User: How does a nanobody grip a surface where acidic side chains lie among aromatic rings and loops? The target is a DUF1493 family protein from Bacteroidota, possibly a single domain.

Target: MEKEFNELKLFLSEFWSYNITKIKEEYSLDDLGMYGDDKRDFLKAFFEKFDIDSEDMNYEKFCEPEIFNPLSFIFKKMKNEKIKIPINHLVSVIKKRKWFDPT

Starting nanobody: QVQLQESGGGLVQPGGSLRLSCAASGDTDILNSIGWYRQSPGKQRELVATINLFRKTNHVYSVKGRFTISRENAKNAWYLQMNSLKPEDTGVYYCHARILLERESWGQGTQVTVSS

A model of the two together, with the target as the first chain:
Amino acid sequence: MEKEFNELKLFLSEFWSYNITKIKEEYSLDDLGMYGDDKRDFLKAFFEKFDIDSEDMNYEKFCEPEIFNPLSFIFKKMKNEKIKIPINHLVSVIKKRKWFDPT
Amino acid sequence: QVQLQESGGGLVQPGGSLRLSCAASGDTDILNSIGWYRQSPGKQRELVATINLFRKTNHVYSVKGRFTISRENAKNAWYLQMNSLKPEDTGVYYCHARILLERESWGQGTQVTVSS
Repeated sequence: MEKEFNELKLFLSEFWSYNITKIKEEYSLDDLGMYGDDKRDFLKAFFEKFDIDSEDMNYEKFCEPEIFNPLSFIFKKMKNEKIKIPINHLVSVIKKRKWFDPT
Repeated sequence: QVQLQESGGGLVQPGGSLRLSCAASGDTDILNSIGWYRQSPGKQRELVATINLFRKTNHVYSVKGRFTISRENAKNAWYLQMNSLKPEDTGVYYCHARILLERESWGQGTQVTVSS
């Protein structure tokens, strides 16, 4: 498995109690349970950790506004409208050292 | 699978305090965040407070300053400290977990009754 993926898994373990062997490259940040400010805070820490040029990042495309009721229809609708970020995309971003949107 | 068990509910007078506990068992190394919800008869279940893996907490406005969600150091227990209780806080309180792959788990609920 690629070096960058292993580095990302170790970084993820600094934030979660997850068993990192259960994390797969095709999982999105949403699959890891990141929403709203958690997703934004993670991405900022990710850019800093891996020295990523984040000039092109538009957080509004990916991060829900702070929503305090995950059972609400509005939250579920907003979540479905945001672009998902897979872990394998973050691996590609690490290799490039510059943010670009997933396709 | 993650199983959640609440405890600590009961009857208390207005102005009193209760501490709810949520114990998690099973495959707990896939938990993301824990929340407390409550439901009064005839109403929808509503969020009360959450704590995530970054230990960031959120509380709804109606309980801010009175309720505090916290996490046990061993990561398998969570608490809701409820102070200055009011009759409108009466309801069934549920522990809720977000799990890997957007899965969820709910406890069975514990009754909190604030009445003279």

Expert: It has to cover the rings while leaving buried charges and backbone groups with partners. All structures and outcomes here are computed, with nothing measured in a laboratory. Numbering runs sequentially along each chain, and each variant is compared with the template, the best design so far.

User: Could leucine in place of the binder's Asn52 weaken the interaction?

Expert: Unlikely; it is predicted to strengthen it. This CDR2 asparagine hydrogen-bonds to the target's Asp38, which leucine only grazes. The binder shifts, and its residues 54 and 55 gain backbone hydrogen bonds to the target's Trp16 and Phe15, perhaps outweighing the lost bond. Leu52 enters the template.

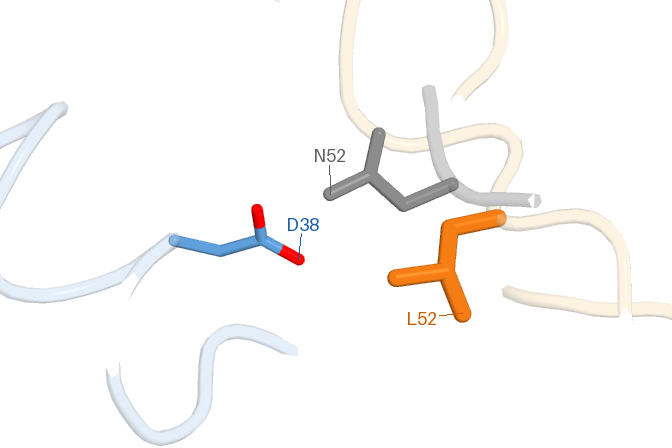
Leucine in place of Asn52 near the target's Asp38, with the old side chain gray, the new one orange and target residues blue. Each close-up shows one of several predicted models, with close polar atoms joined by dashes; the text goes by what most predictions agree on, which may be fewer bonds.

User: Does tyrosine in place of the binder's Glu102 gain or lose affinity?

Expert: It loses a great deal of predicted affinity. Although close to the target's acidic Asp30 and Asp31, this CDR3 glutamate forms a salt bridge with Lys79 and a hydrogen bond with Tyr35. Tyrosine rests against the target's Tyr35, Phe75 and Lys79, which apparently cannot replace those polar bonds.

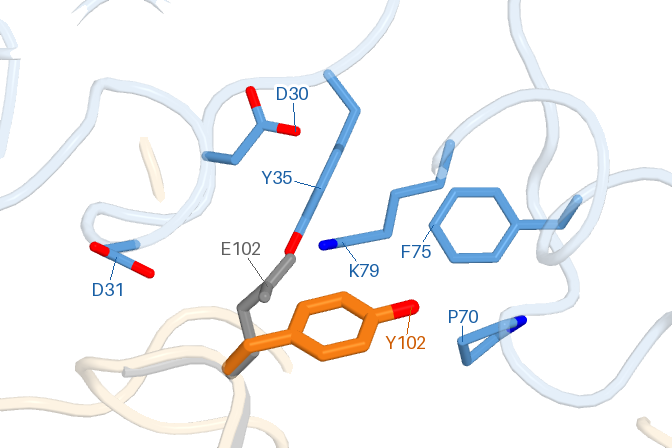
Tyrosine in place of Glu102, with the target's Asp30, Asp31, Tyr35, Phe75 and Lys79.

User: Are glutamate in place of the binder's Asp29 and leucine in place of Arg98 tolerated together?

Expert: No, predicted affinity falls sharply, and no reliable pose emerges. In the template, Asp29 in CDR1 pairs with the target's Lys22 and the backbone of Asn19, while Arg98 in CDR3 lies against Tyr35 and Pro70. Neither swap can be blamed alone.

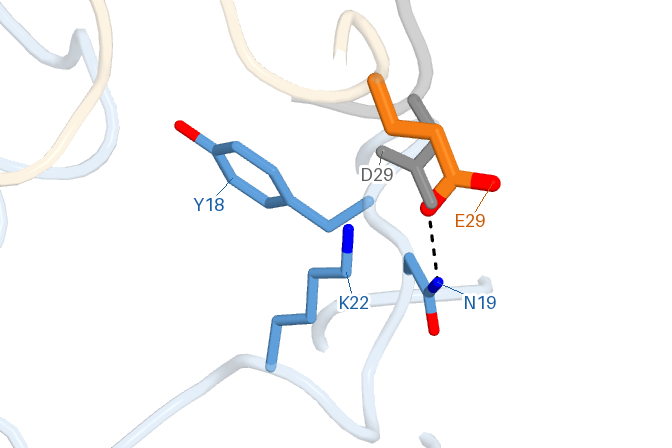
Glutamate in place of Asp29, with the target's Tyr18, Asn19 and Lys22.

User: Should valine in place of the binder's His59 make binding worse?

Expert: Yes, worse in the prediction. The histidine only brushes the target's Asp38, and valine makes no lasting contact. CDR2's backbone bonds to the target's Phe15 and Trp16 disappear, so the effect may be indirect.

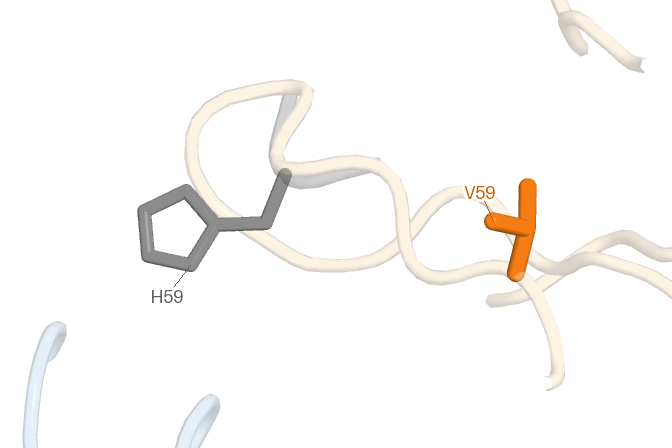
Valine in place of His59, with no target residue close enough to draw.

User: Could glutamate in place of the binder's Asp29, with lysine in place of Phe54, weaken the interaction?

Expert: Unlikely; the pair is expected to strengthen it. Glu29 still touches the target's Lys22 but gives up the salt bridge, which the binder's Asp27 takes over. Phe54 sits against the target's Phe15, Trp16, Met34 and Asp38, whereas lysine lies along Trp16, Ser17 and Tyr18 and hydrogen-bonds to Ser17. Credit cannot be divided, and both swaps join the template.

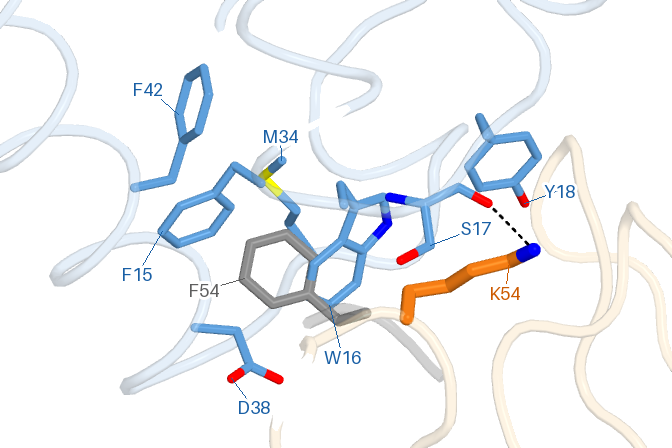
Lysine in place of Phe54, with target residues including Trp16, Ser17, Tyr18 and Asp38.

User: Does isoleucine in place of the binder's Leu31 gain or lose affinity?

Expert: Neither; predicted affinity is conserved. Neither side chain touches the target consistently from this CDR1 position, and the template keeps leucine.

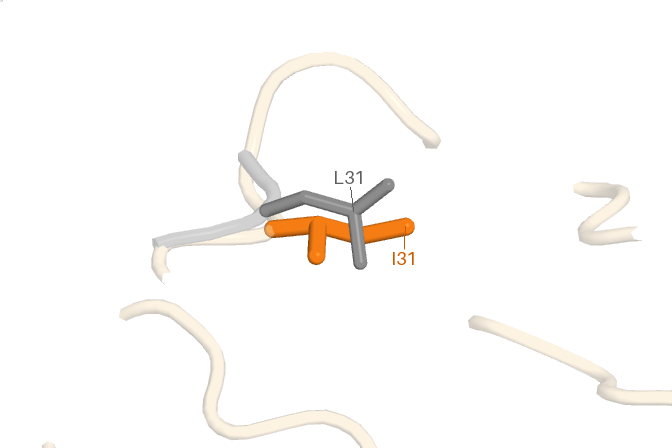
Isoleucine in place of Leu31, with no target residue within drawing range.

User: Are phenylalanine in place of the binder's Leu52 and serine in place of Arg55 tolerated?

Expert: No, much of the modelled affinity is lost. Arg55 forms salt bridges with the target's Asp38 and Asp41, while serine bonds to the backbone around Ser13 to Ser17. Position 52 trades a glancing contact with the target's Asp38 for one with Phe68. Losing the charge pairing plausibly hurts, though the bulkier ring may contribute.

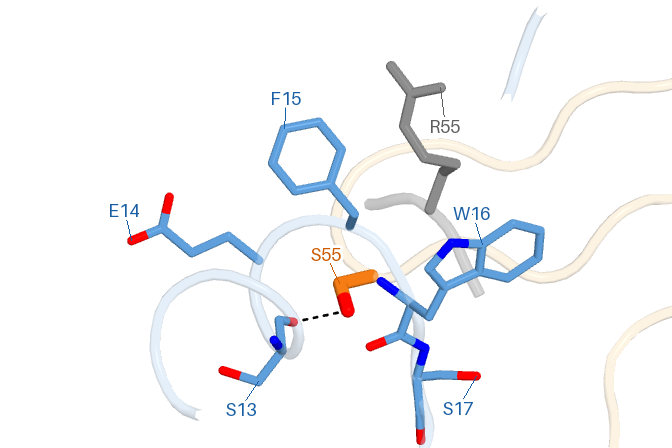
Serine in place of Arg55, with the target's Ser13 through Ser17.

User: Should proline in place of the binder's Thr57, with leucine in place of Ile99, bind worse?

Expert: No, it is predicted to bind better. Position 57 makes no lasting target contact either way, and position 99 goes from none to grazing the target's Tyr18. That tyrosine loses a hydrogen bond to the binder's Asn32 and gains one to the backbone of Leu100. The swaps may adjust loop shape, but the contacts explain little. Both enter the template.

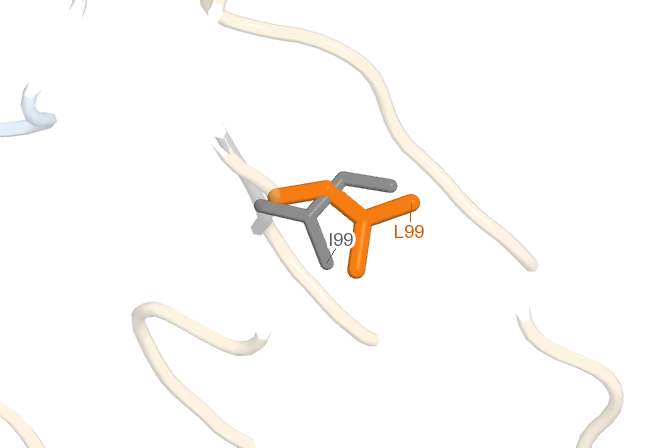
Leucine in place of Ile99, with no target residue near enough to show.

User: Could isoleucine in place of the binder's Leu31, with leucine in place of Arg98, weaken the interaction?

Expert: Unlikely; predicted binding stays similar. Position 31 loses a faint touch on the target's Tyr18, and Leu98 keeps the contact with Tyr35 but not Pro70. The arginine's charge seems dispensable in this setting, though the template stays unchanged.

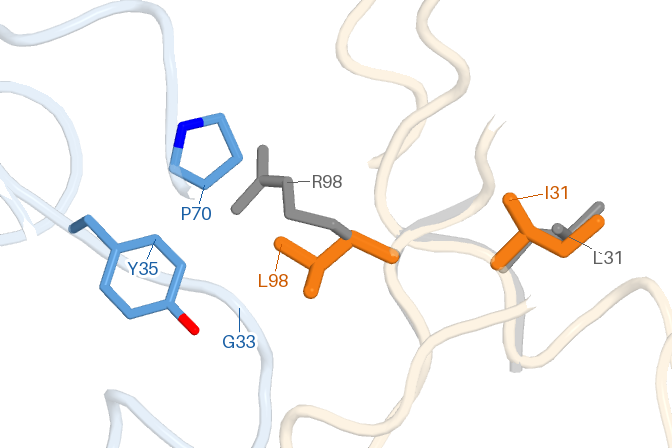
Leucine in place of Arg98 and isoleucine in place of Leu31, with the target's Gly33, Tyr35 and Pro70.

User: Does valine in place of the binder's Leu101 gain or lose affinity?

Expert: It loses heavily in the prediction. This CDR3 leucine nestles against the target's Tyr27 and Asp31, with a backbone hydrogen bond to the latter. Valine keeps the bond and the Tyr27 contact but no longer packs against Asp31, suggesting a poorer fit.

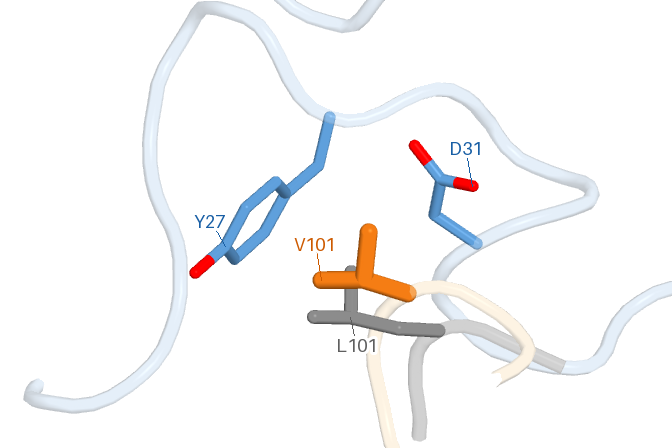
Valine in place of Leu101, with the target's Tyr27 and Asp31.

User: Is methionine in place of the binder's Lys54 tolerated?

Expert: No, predicted affinity drops steeply. Methionine still lies along the target's Trp16, Ser17 and Tyr18, but one hydrogen bond to Ser17 goes. Since the two side chains are similar in shape, lysine's positive charge may matter on this acidic target, even without a salt bridge in the template.

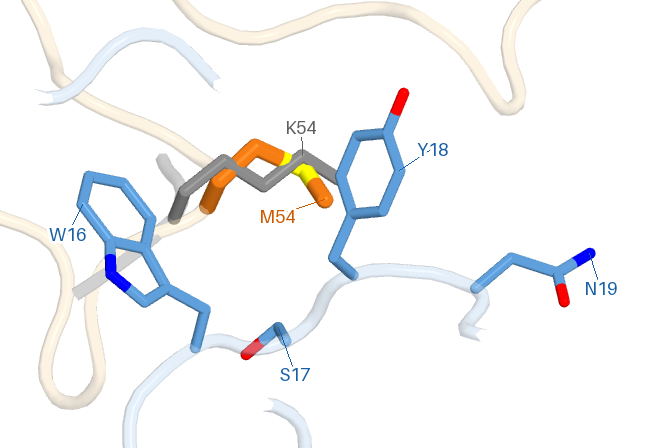
Methionine in place of Lys54, with the target's Trp16, Ser17, Tyr18 and Asn19.

User: Should leucine in place of the binder's Lys54, with tryptophan in place of Glu104, bind worse?

Expert: Yes, far worse by prediction, with no dependable pose to inspect. Leucine removes the charge beside the target's Trp16 to Tyr18 stretch, and tryptophan adds bulk where Glu104 only skims the target's Leu71. Either could be responsible.

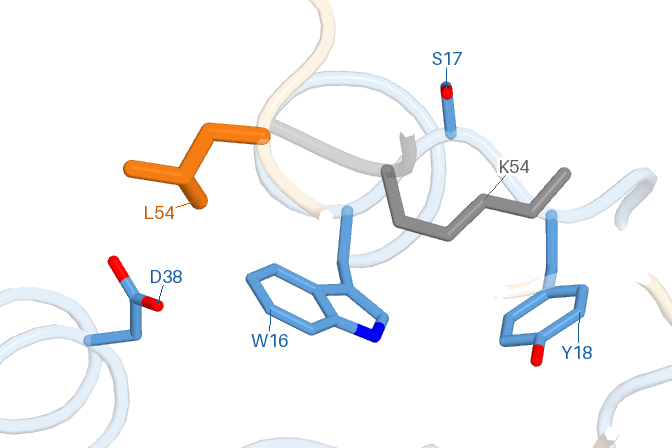
Leucine in place of Lys54, with the target's Trp16, Ser17, Tyr18 and Asp38.

User: Could valine in place of the binder's Leu31, with histidine in place of Lys54, weaken the interaction?

Expert: Yes, the predicted weakening is large. Valine loses a marginal contact with the target's Tyr18. Histidine gains a hydrogen bond to the target's Asp38 but loses packing and one bond at Ser17. The shorter, mostly neutral ring is the likelier cause, though it is not isolated.

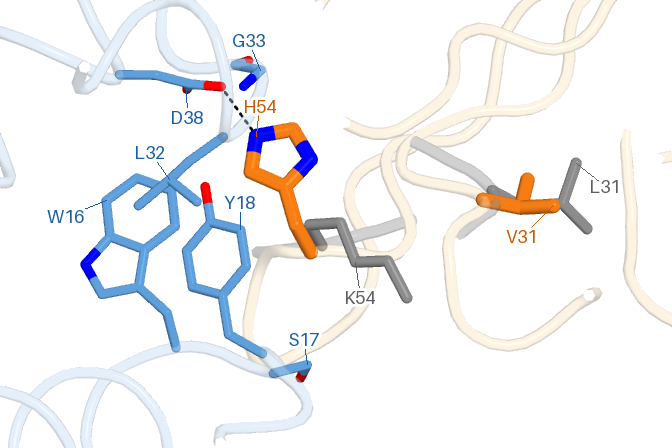
Histidine in place of Lys54 and valine in place of Leu31, with target residues including Trp16, Ser17, Tyr18 and Asp38.

User: Does valine in place of the binder's Ile30, with glutamate in place of Lys54, gain or lose affinity?

Expert: It is predicted to lose substantially, and no trustworthy pose appears. Ile30 leans on the target's Lys22 and bonds to Tyr18 through its backbone. Valine shortens that side chain, while Glu54 reverses a charge facing an acidic target. Both could hurt.

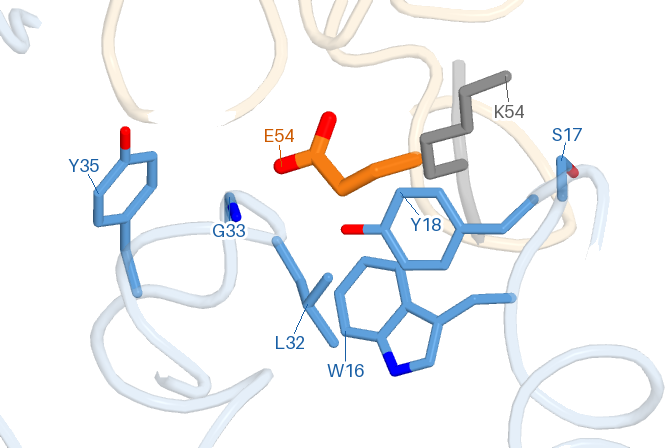
Glutamate in place of Lys54, with target residues including Trp16, Ser17 and Tyr18.

User: Is isoleucine in place of the binder's Leu101 tolerated?

Expert: No, the computed loss is large, although the contacts with the target's Tyr27 and Asp31 persist. Elsewhere, the binder's Leu100 loses its bond to the target's Tyr18. Isoleucine and valine both branch next to the backbone, so that shape may disturb CDR3.

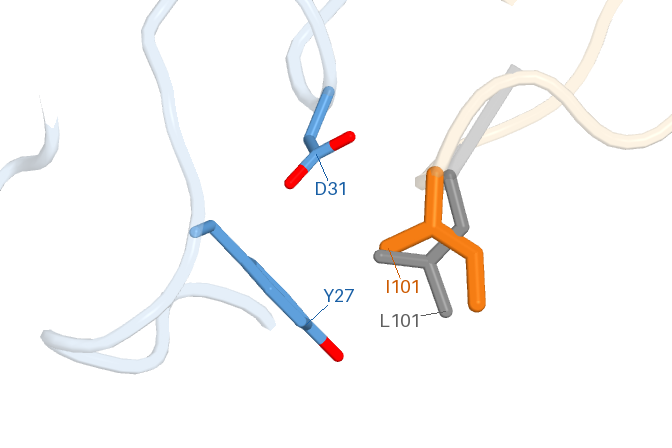
Isoleucine in place of Leu101, with the target's Tyr27 and Asp31.

User: Should tyrosine in place of the binder's Arg55, with valine in place of Leu101, bind worse?

Expert: Yes, it is expected to bind much worse, and the pose moves. Tyrosine hydrogen-bonds to the target's Asp38 but forfeits arginine's salt bridges to Asp38 and Asp41. Valine retains leucine's contacts here, yet already fares badly alone, so tyrosine's share is unclear.

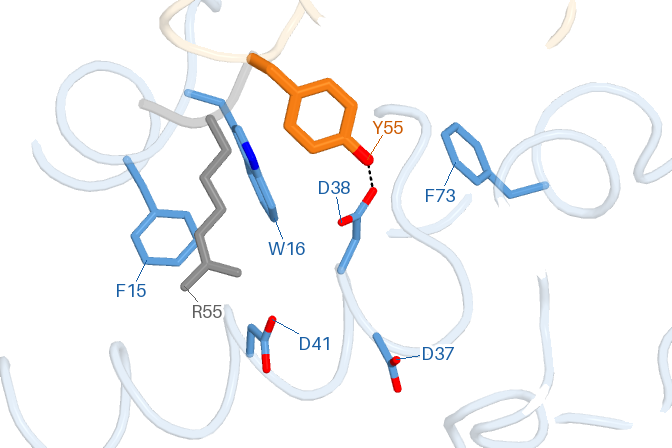
Tyrosine in place of Arg55, with target residues including Trp16, Asp38 and Asp41.

User: Which design is best overall?

Expert: The template carrying Glu29, Leu52, Lys54, Pro57 and Leu99. Its modelled interface is confident, and it is predicted to bind far better than the starting nanobody.

Final nanobody: QVQLQESGGGLVQPGGSLRLSCAASGDTEILNSIGWYRQSPGKQRELVATILLKRKPNHVYSVKGRFTISRENAKNAWYLQMNSLKPEDTGVYYCHARLLLERESWGQGTQVTVSS

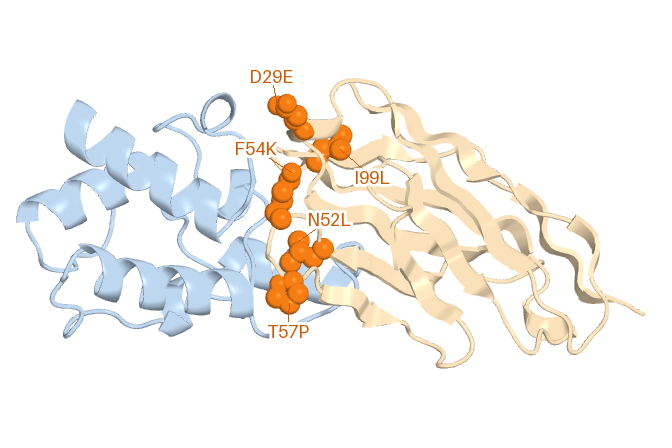
The final complex, with the target pale blue, the binder pale orange and side chains that differ from the start as orange spheres.

User: What does this target want from a binder?

Expert: In CDR2, the predictions favor leucine at 52 against the target's Trp16, lysine at 54 along Trp16 to Tyr18, and arginine at 55 facing Asp38 and Asp41. In CDR3, they favor leucine at 101 against the target's Tyr27 and Asp31, and glutamate at 102 reaching Lys79 and Tyr35. The binder's Asp27, Leu100, Tyr37 and Trp106 also make contacts, but no variant changes them.

Binder positions 31 and 98 appear to allow some latitude. The predictions argue against valine at 59, branching next to the backbone at 101, and trading the charges at 54, 55 or 102 for neutral side chains, though the evidence at 55 comes only from paired swaps.